Substitutions in a nanobody against a DUF2314 protein

The target was a DUF2314 domain-containing protein from Hymenobacter, with this sequence: MYSIESNDPEMTLAIKRGKASFSQFLSAMQQQDSANSNFAVKVHYDDGEQVEHIWLSNLTVENSQLYGVVDNVPEFTKQVKEGQKVKVDTSLVTDWNYTRGKKLIGGYTIKLLRERMTPAERTEFDESTGWEIE

The starting nanobody, numbered sequentially like the target, was: QVQLQESGGGLVQAGGSLRLSCAASGNISSFYEMGWYRQAPGKEREFVAGILRTSTRYADSVKGRFTISRDNAKNTVYLQMNSLKPEDTAVYYCAAINVLTGNEYWGQGTQVTVSS

Modelled complex:
């Protein structure tokens, strides 16, 4: 799928923030603090024609490699399928999140998209996800 | 896979009405904002109306004249356009935007022409 809009500098900045803070995510996951859960990363898949972003959840570390499970339905890419366990290429990570209680930590691109919603839409979004977002 | 097909465009006199439909195939979750955008010749594509679950929003230029609605049983989104003006002439595109991933999916567009 092509982006019809030209450059989106706010999204570019949100992706940059996610990439620059990825070590925070890894540290939080490695601490195994029971208050933190639902660790996920967003990666992009590029087939030369289209870029598609996929959330990976249920992250594990096996033989010093990060793995995750595809957590949204790919609409174009054929490189992965929903529910597939895949190796995470950390150079392709564009966002990350986890929750502490209900509080969403990270999720810079999610938070940007939520800021573009109306107050009523944000209320329904928060109810659907169960997240507390400040 | 999400695929979107618009219909209902055409030629109408100023003051008239049209109803656009966007039939979606594939899995449309509650995390997709469905919407209508339009592009007139020589202009940038602009937002018209959107719906996320039950919440709706509209561009100022169409408030009070256009109504977006959704029929979940038919997996279809509608744009009721009333009191049409020549300035509403454009290709109207249906879009689905996944608000968790940021991925965008677009229909092919349907022409609306409003004659004076």
């Amino acid at each position: 799928m092509y982006s019809i809009e030209s450059n989106d500098p706010e999204m570019t900045l949100a992706i940059k923030r996610g990439k620059a803070s990825f070590s925070q995510f890894l540290s939080a996951m490695q601490q195994q603090d029971s208050a933190n859960s639902n660790f996920a990363v967003k990666v992009h898949y590029d087939d030369g024609e289209q870029v598609e972003h996929i959330w990976l959840s249920n992250l594990t570390v096996e033989n010093s490699q990060l793995y995750g499970v595809v957590d949204n339905v790919p609409e174009f890419t054929k490189q992965v399928k929903e529910g597939q366990k895949v190796k995470v290429d950390t150079s392709l990570v564009t966002d990350w999140n986890y929750t502490r209680g209900k509080k969403l930590i990270g999720g810079y691109t999610i938070k940007l998209l939520r800021e573009r919603m109306t107050p009523a839409e944000r209320t329904e979004f928060d109810e659907s996800t169960g997240w507390e977002i400040e | 896979q999400v695929q979107l097909q618009e219909s209902g465009g055409g030629l109408v006199q100023a003051g008239g009405s049209l109803r656009l439909s966007c039939a979606a195939s594939g899995n449309i979750s509650s995390f997709y904002e469905m919407g209508w955008y339009r592009q007139a010749p020589g202009k940038e594509r602009e937002f018209v109306a959107g719906i996320l679950r039950t919440s709706t929003r509209y561009a100022d230029s169409v408030k009070g004249r256009f109504t977006i609605s959704r029929d979940n049983a038919k997996n279809t989104v509608y744009l009721q356009m009333n009191s049409l003006k020549p300035e509403d002439t454009a290709v109207y595109y249906c879009a689905a935007i996944n608000v968790l991933t940021g991925n965008e999916y677009w229909g092919q567009g349907t022409q609306v022409t409003v004659s004076s």

Nothing here was measured; the structures and binding effects were all computational predictions.

The first trial was T101->I, in CDR3, and its predicted effect on binding was unfavorable. Isoleucine kept the backbone hydrogen bond to target K42 and the packing on N72, and added contact with H53 and W55. That extra packing did not explain the loss, so the starting design remained the incumbent, the design to beat.

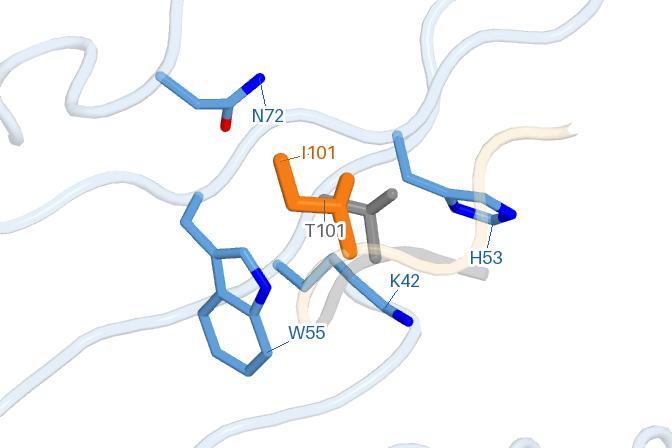
T101->I is shown with the old side chain gray, the new one orange, and target K42, H53, W55 and N72 blue. Dashes in these pictures mark polar contacts in a single prediction; a bond that most other predictions lack is treated as absent in the text.

S55->K/Y105->H seemed to diminish predicted affinity sharply. In CDR2, serine had hydrogen bonded to target E124, whereas lysine reached the backbone of E115 and lay near the like-charged R122. In CDR3, histidine traded tyrosine's hydrogen bond to target E52 for one to E75. Charge repulsion may have contributed, but neither substitution was tested alone.

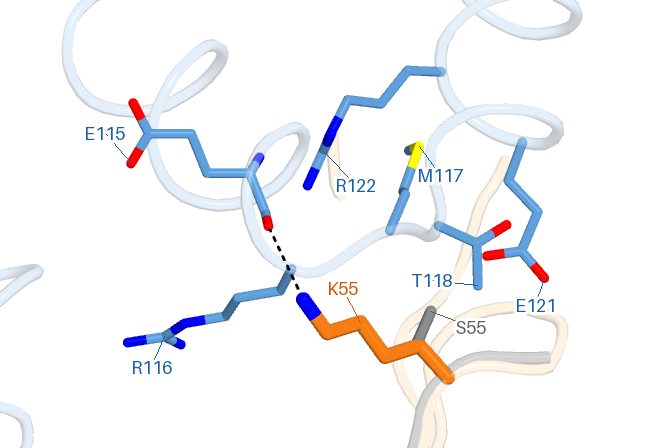
S55->K is shown near target E115, R116 and R122, with the old binder overlaid on the new pose.

When L100->I/E104->G was modeled, the complex was strongly destabilized. Isoleucine kept leucine's contacts with target W55, F125 and W131, and position 104 only grazed the target before or after. Binder Q1 lost its hold on target E75. Glycine might have loosened CDR3, though the contacts hardly accounted for so large a drop.

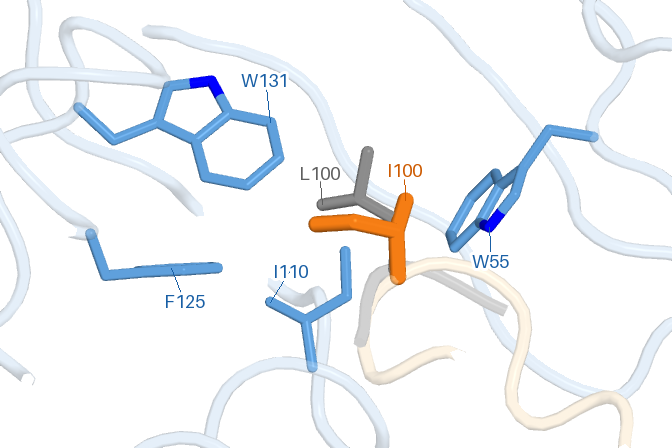
L100->I is shown with target W55, F125 and W131.

Swapped into the incumbent, S30->N/S55->D impaired predicted binding. Position 30, in CDR1, made no lasting contact in either form. Aspartate at 55 gave up serine's hydrogen bonds to target E124 and touched only T118, plausibly because an acid was a poor partner for the glutamates there.

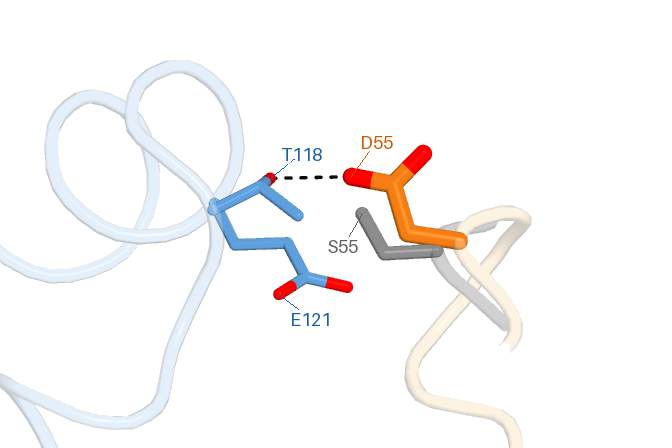
S55->D is shown with target T118 and E121, the old binder overlaid on the new pose.

For V99->I, the computed effect on binding was unfavorable. This CDR3 residue stayed against target F125 but exchanged M117 for L113, while binder Q1 let go of E75. Even one more carbon may have altered how the loop sat on these hydrophobic residues.

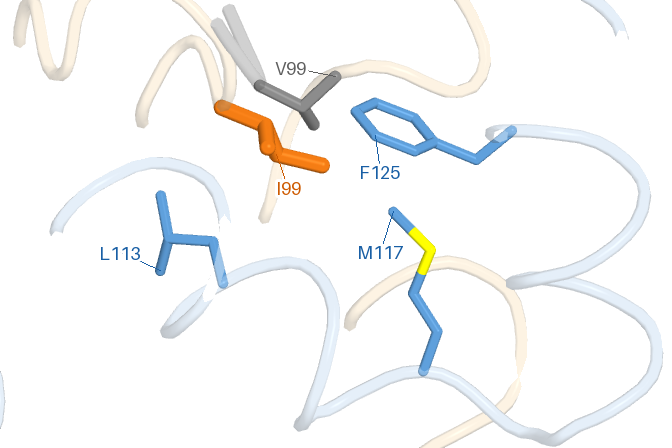
V99->I is shown among target L113, M117 and F125.

Y32->V/R57->K appeared to leave predicted affinity about intact, and the incumbent stayed. Valine lost tyrosine's hydrogen bond to target E75, while lysine preserved arginine's salt bridge with E121. The tyrosine bond was perhaps dispensable, unless the two changes offset each other.

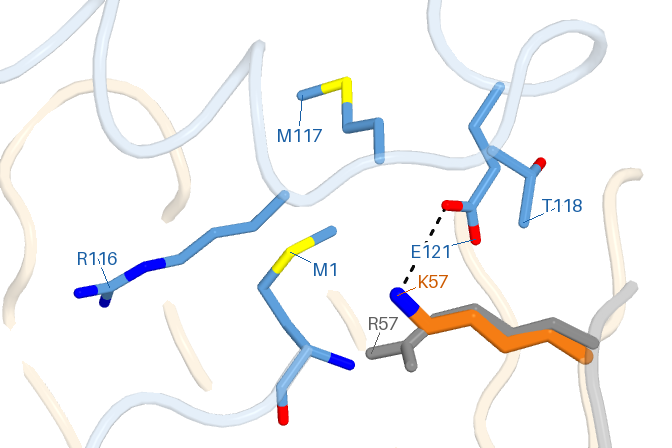
R57->K is shown near target T118 and E121.

With N103->D/E104->L modeled, the complex was severely destabilized, and no reliable binding pose emerged. N103 had packed on target E52 and H53 and hydrogen bonded to the H53 backbone. Aspartate would have removed an amide donor and put negative charge beside E52, a possible cause that could not be separated from the leucine.

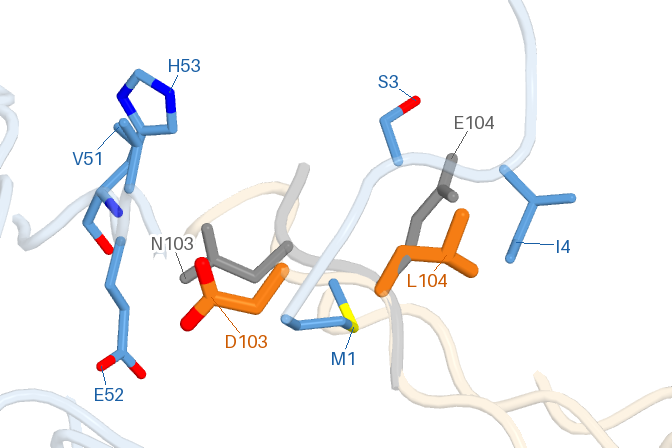
N103->D/E104->L is overlaid on the earlier design's pose, near target S3, I4, E52 and H53.

Introduced into CDR2, R53->L boosted predicted binding and became the incumbent. Leucine gave up arginine's hydrogen bond to target S128 but still packed on E124. Binder T54 gained packing on target E124, and binder T101 on H53. A shorter, less flexible side chain may have let the interface settle more closely.

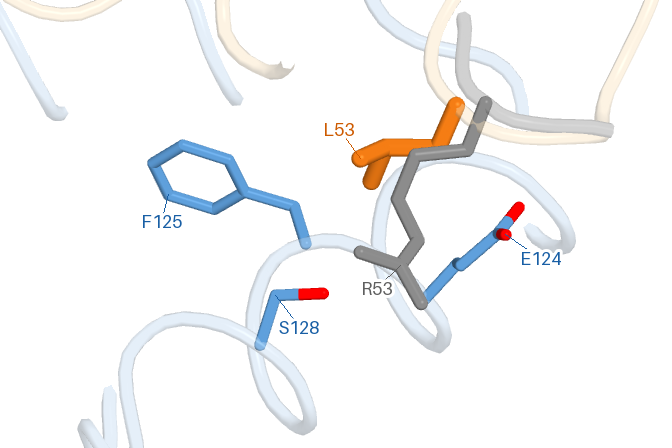
R53->L is shown beside target E124, F125 and S128.

For L100->F/G102->T, the predicted effect was favorable, and both were carried forward. Phenylalanine kept the backbone bond to target W55 and extended the packing on F125 and W131 to T129. Where glycine had scarcely reached the target, threonine packed on M11 and hydrogen bonded to K42. Either could have helped by filling space. The pose also shifted: binder E33 formed a salt bridge with target R116, and framework Y37 and R45 met target Y2.

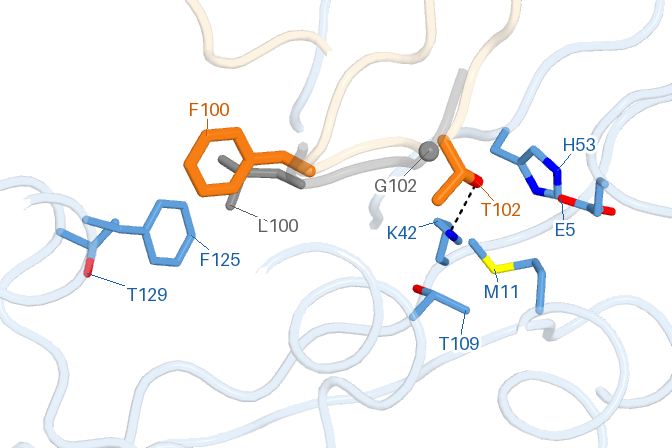
L100->F/G102->T is shown with target M11, K42, F125 and T129.

S55->H/N103->Y seemed to diminish predicted affinity greatly, leaving no trustworthy pose. In the shifted incumbent, S55 had bonded to the backbone of target R116, and N103 to that of H53. Rings may have been too bulky for such close approaches, at either site or both.

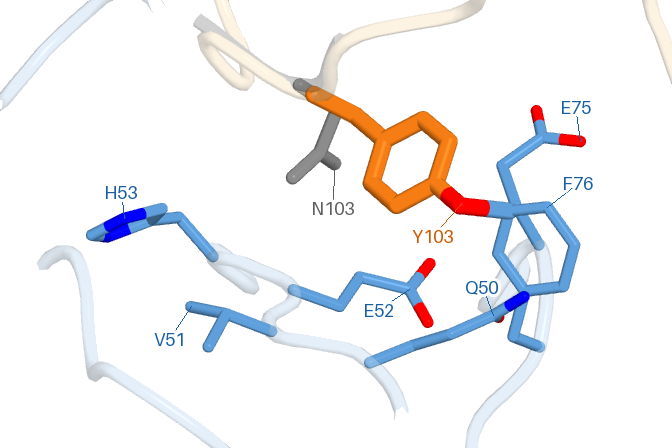
N103->Y is shown near target E52, H53 and F76.

When T54->R/E104->D was modeled, the complex was destabilized. Arginine retained the backbone bond to target E121 but lost threonine's side-chain bond to it. E104 by now hydrogen bonded to target S3 and the backbone of I4 and E5, whereas the shorter aspartate reached only I4. The salt bridge from binder E33 to target R116 also disappeared.

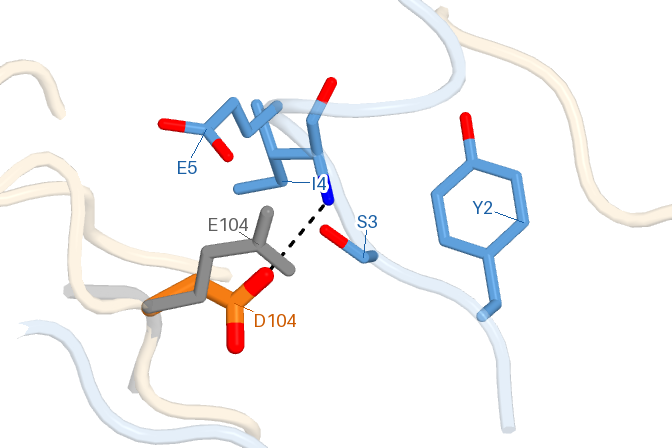
E104->D is shown against target Y2, S3, I4 and E5.

Placed in the incumbent, R57->Y/Y105->H badly impaired predicted binding. Tyrosine removed a like-charge pairing with target R116 and bonded to its backbone, which looked helpful. Histidine still bonded to target E75 but no longer packed on it, and binder L52 lost R116. These modest changes left the size of the drop unexplained.

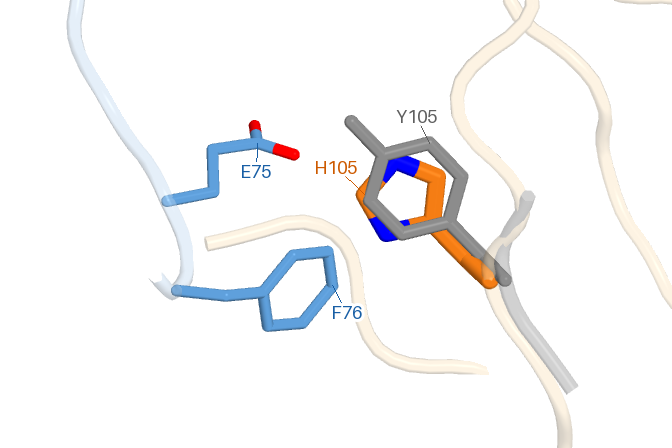
Y105->H is shown with target E75 and F76.

The computed effect of R57->I was strongly unfavorable. Isoleucine also removed the positive charge near target R116, and packed on T118 instead. However, binder S55 lost its bond to the R116 backbone, and Y37 left target Y2. Arginine may have supported the pose in a way that outweighed the apparent repulsion.

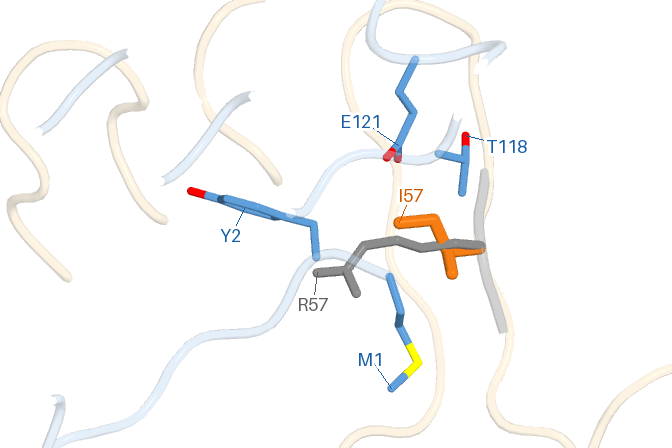
R57->I is shown near target T118 and E121, with the old binder overlaid on the new pose.

F31->I/I97->L seemed to enhance predicted affinity, and the pair joined the incumbent. In CDR1, isoleucine kept phenylalanine's contact with target F125 but dropped M117. In CDR3, leucine added target L113 to the existing contact with I4. Both sites stayed hydrophobic, suggesting a better fit of shape, though the credit could not be divided.

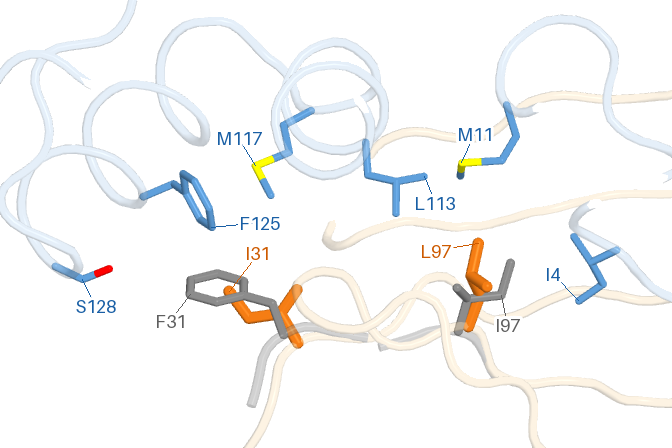
F31->I/I97->L is shown among target I4, L113, M117 and F125.

Once L52->W/R57->W was modeled, the complex was heavily destabilized. Tryptophan at 52 kept target L113 and M117 but lost R116, and tryptophan at 57 found no stable partner. The binder's E33 salt bridge and I31 packing went too, as though the large rings had pushed the surfaces apart.

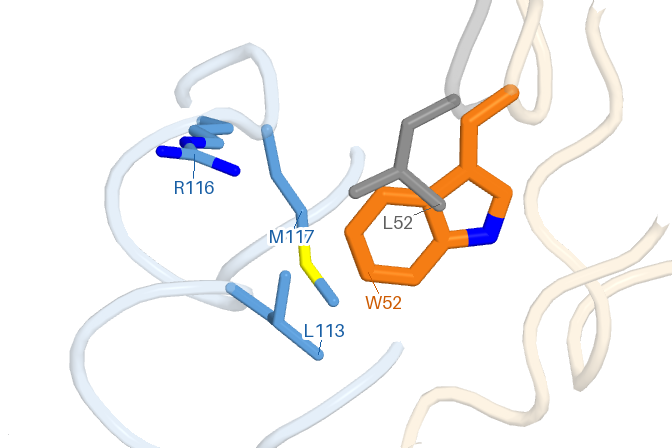
L52->W is shown with target L113, R116 and M117.

Swapped in together, L97->I/N103->Q weakened predicted binding. The restored isoleucine touched target I4 and L113, just as leucine had. Glutamine kept the bond to the target H53 backbone but stopped packing on that residue. Elsewhere, binder I31 left target F125 and E33 approached the like-charged D8, hinting at a less comfortable seating.

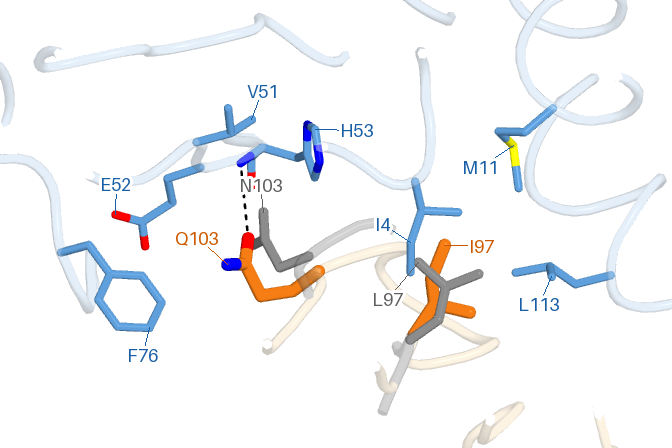
L97->I/N103->Q is shown with target I4, E52, H53 and L113.

For E104->D alone, the predicted effect was essentially null, and the incumbent was kept. Aspartate again lost target S3 and E5 while holding I4. Those extra bonds apparently mattered little, which cast suspicion on T54->R in the earlier pair, although the background had since changed.

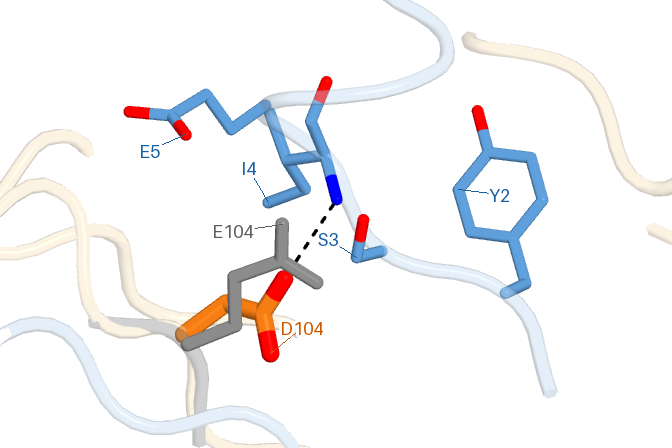
E104->D is shown beside target S3, I4 and E5.

N98->D, in CDR3, appeared to diminish predicted affinity. Both side chains merely brushed target L113, yet binder I31 lost target F125, and E33 and S55 lost their bonds to R116. The new charge may have acted indirectly, through the arrangement of the loops.

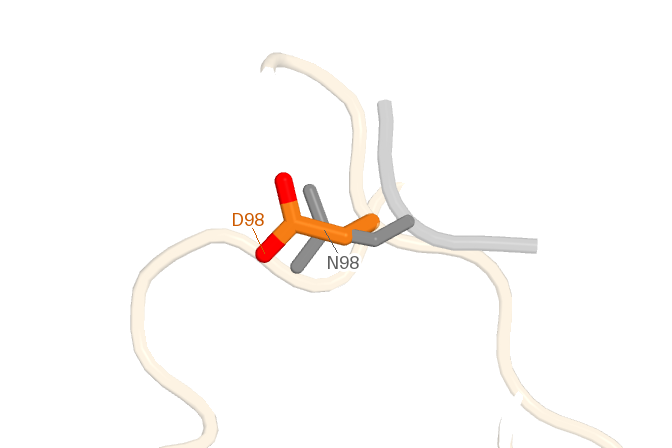
N98->D is shown with no target residue close enough to draw.

The best design overall carried F31->I/R53->L/I97->L/L100->F/G102->T. It had a confidently modeled interface and was predicted to bind far better than the start. Its sequence was: QVQLQESGGGLVQAGGSLRLSCAASGNISSIYEMGWYRQAPGKEREFVAGILLTSTRYADSVKGRFTISRDNAKNTVYLQMNSLKPEDTAVYYCAALNVFTTNEYWGQGTQVTVSS

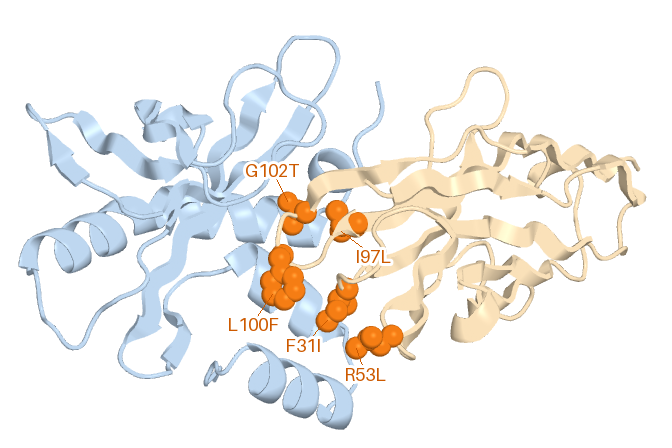
The final complex is shown with the target pale blue, the binder pale orange and the substituted side chains as orange spheres.

For this target, the predictions favored well-fitted hydrophobic side chains: binder I31, L52, L53, L97 and V99 across target I4, L113, M117 and F125, with aromatic F100 against F125 and W131. Around these they favored compact polar residues: binder T54 at target E121, S55 at R116, T101 and T102 at K42, and N103 at H53. Binder E33 paired with target R116, Y105 covered E75 and F76, and position 104 accepted either acid.

The predictions also favored keeping a long, basic side chain at binder position 57, and argued against isoleucine there or at 99 or 101, and against aspartate at 98. Replacing S55, N103 or Y105, or putting tryptophan at 52, also fared poorly, though only ever alongside another substitution. More contacts alone did not reliably improve predicted binding; how the rest of the interface settled seemed to matter as well.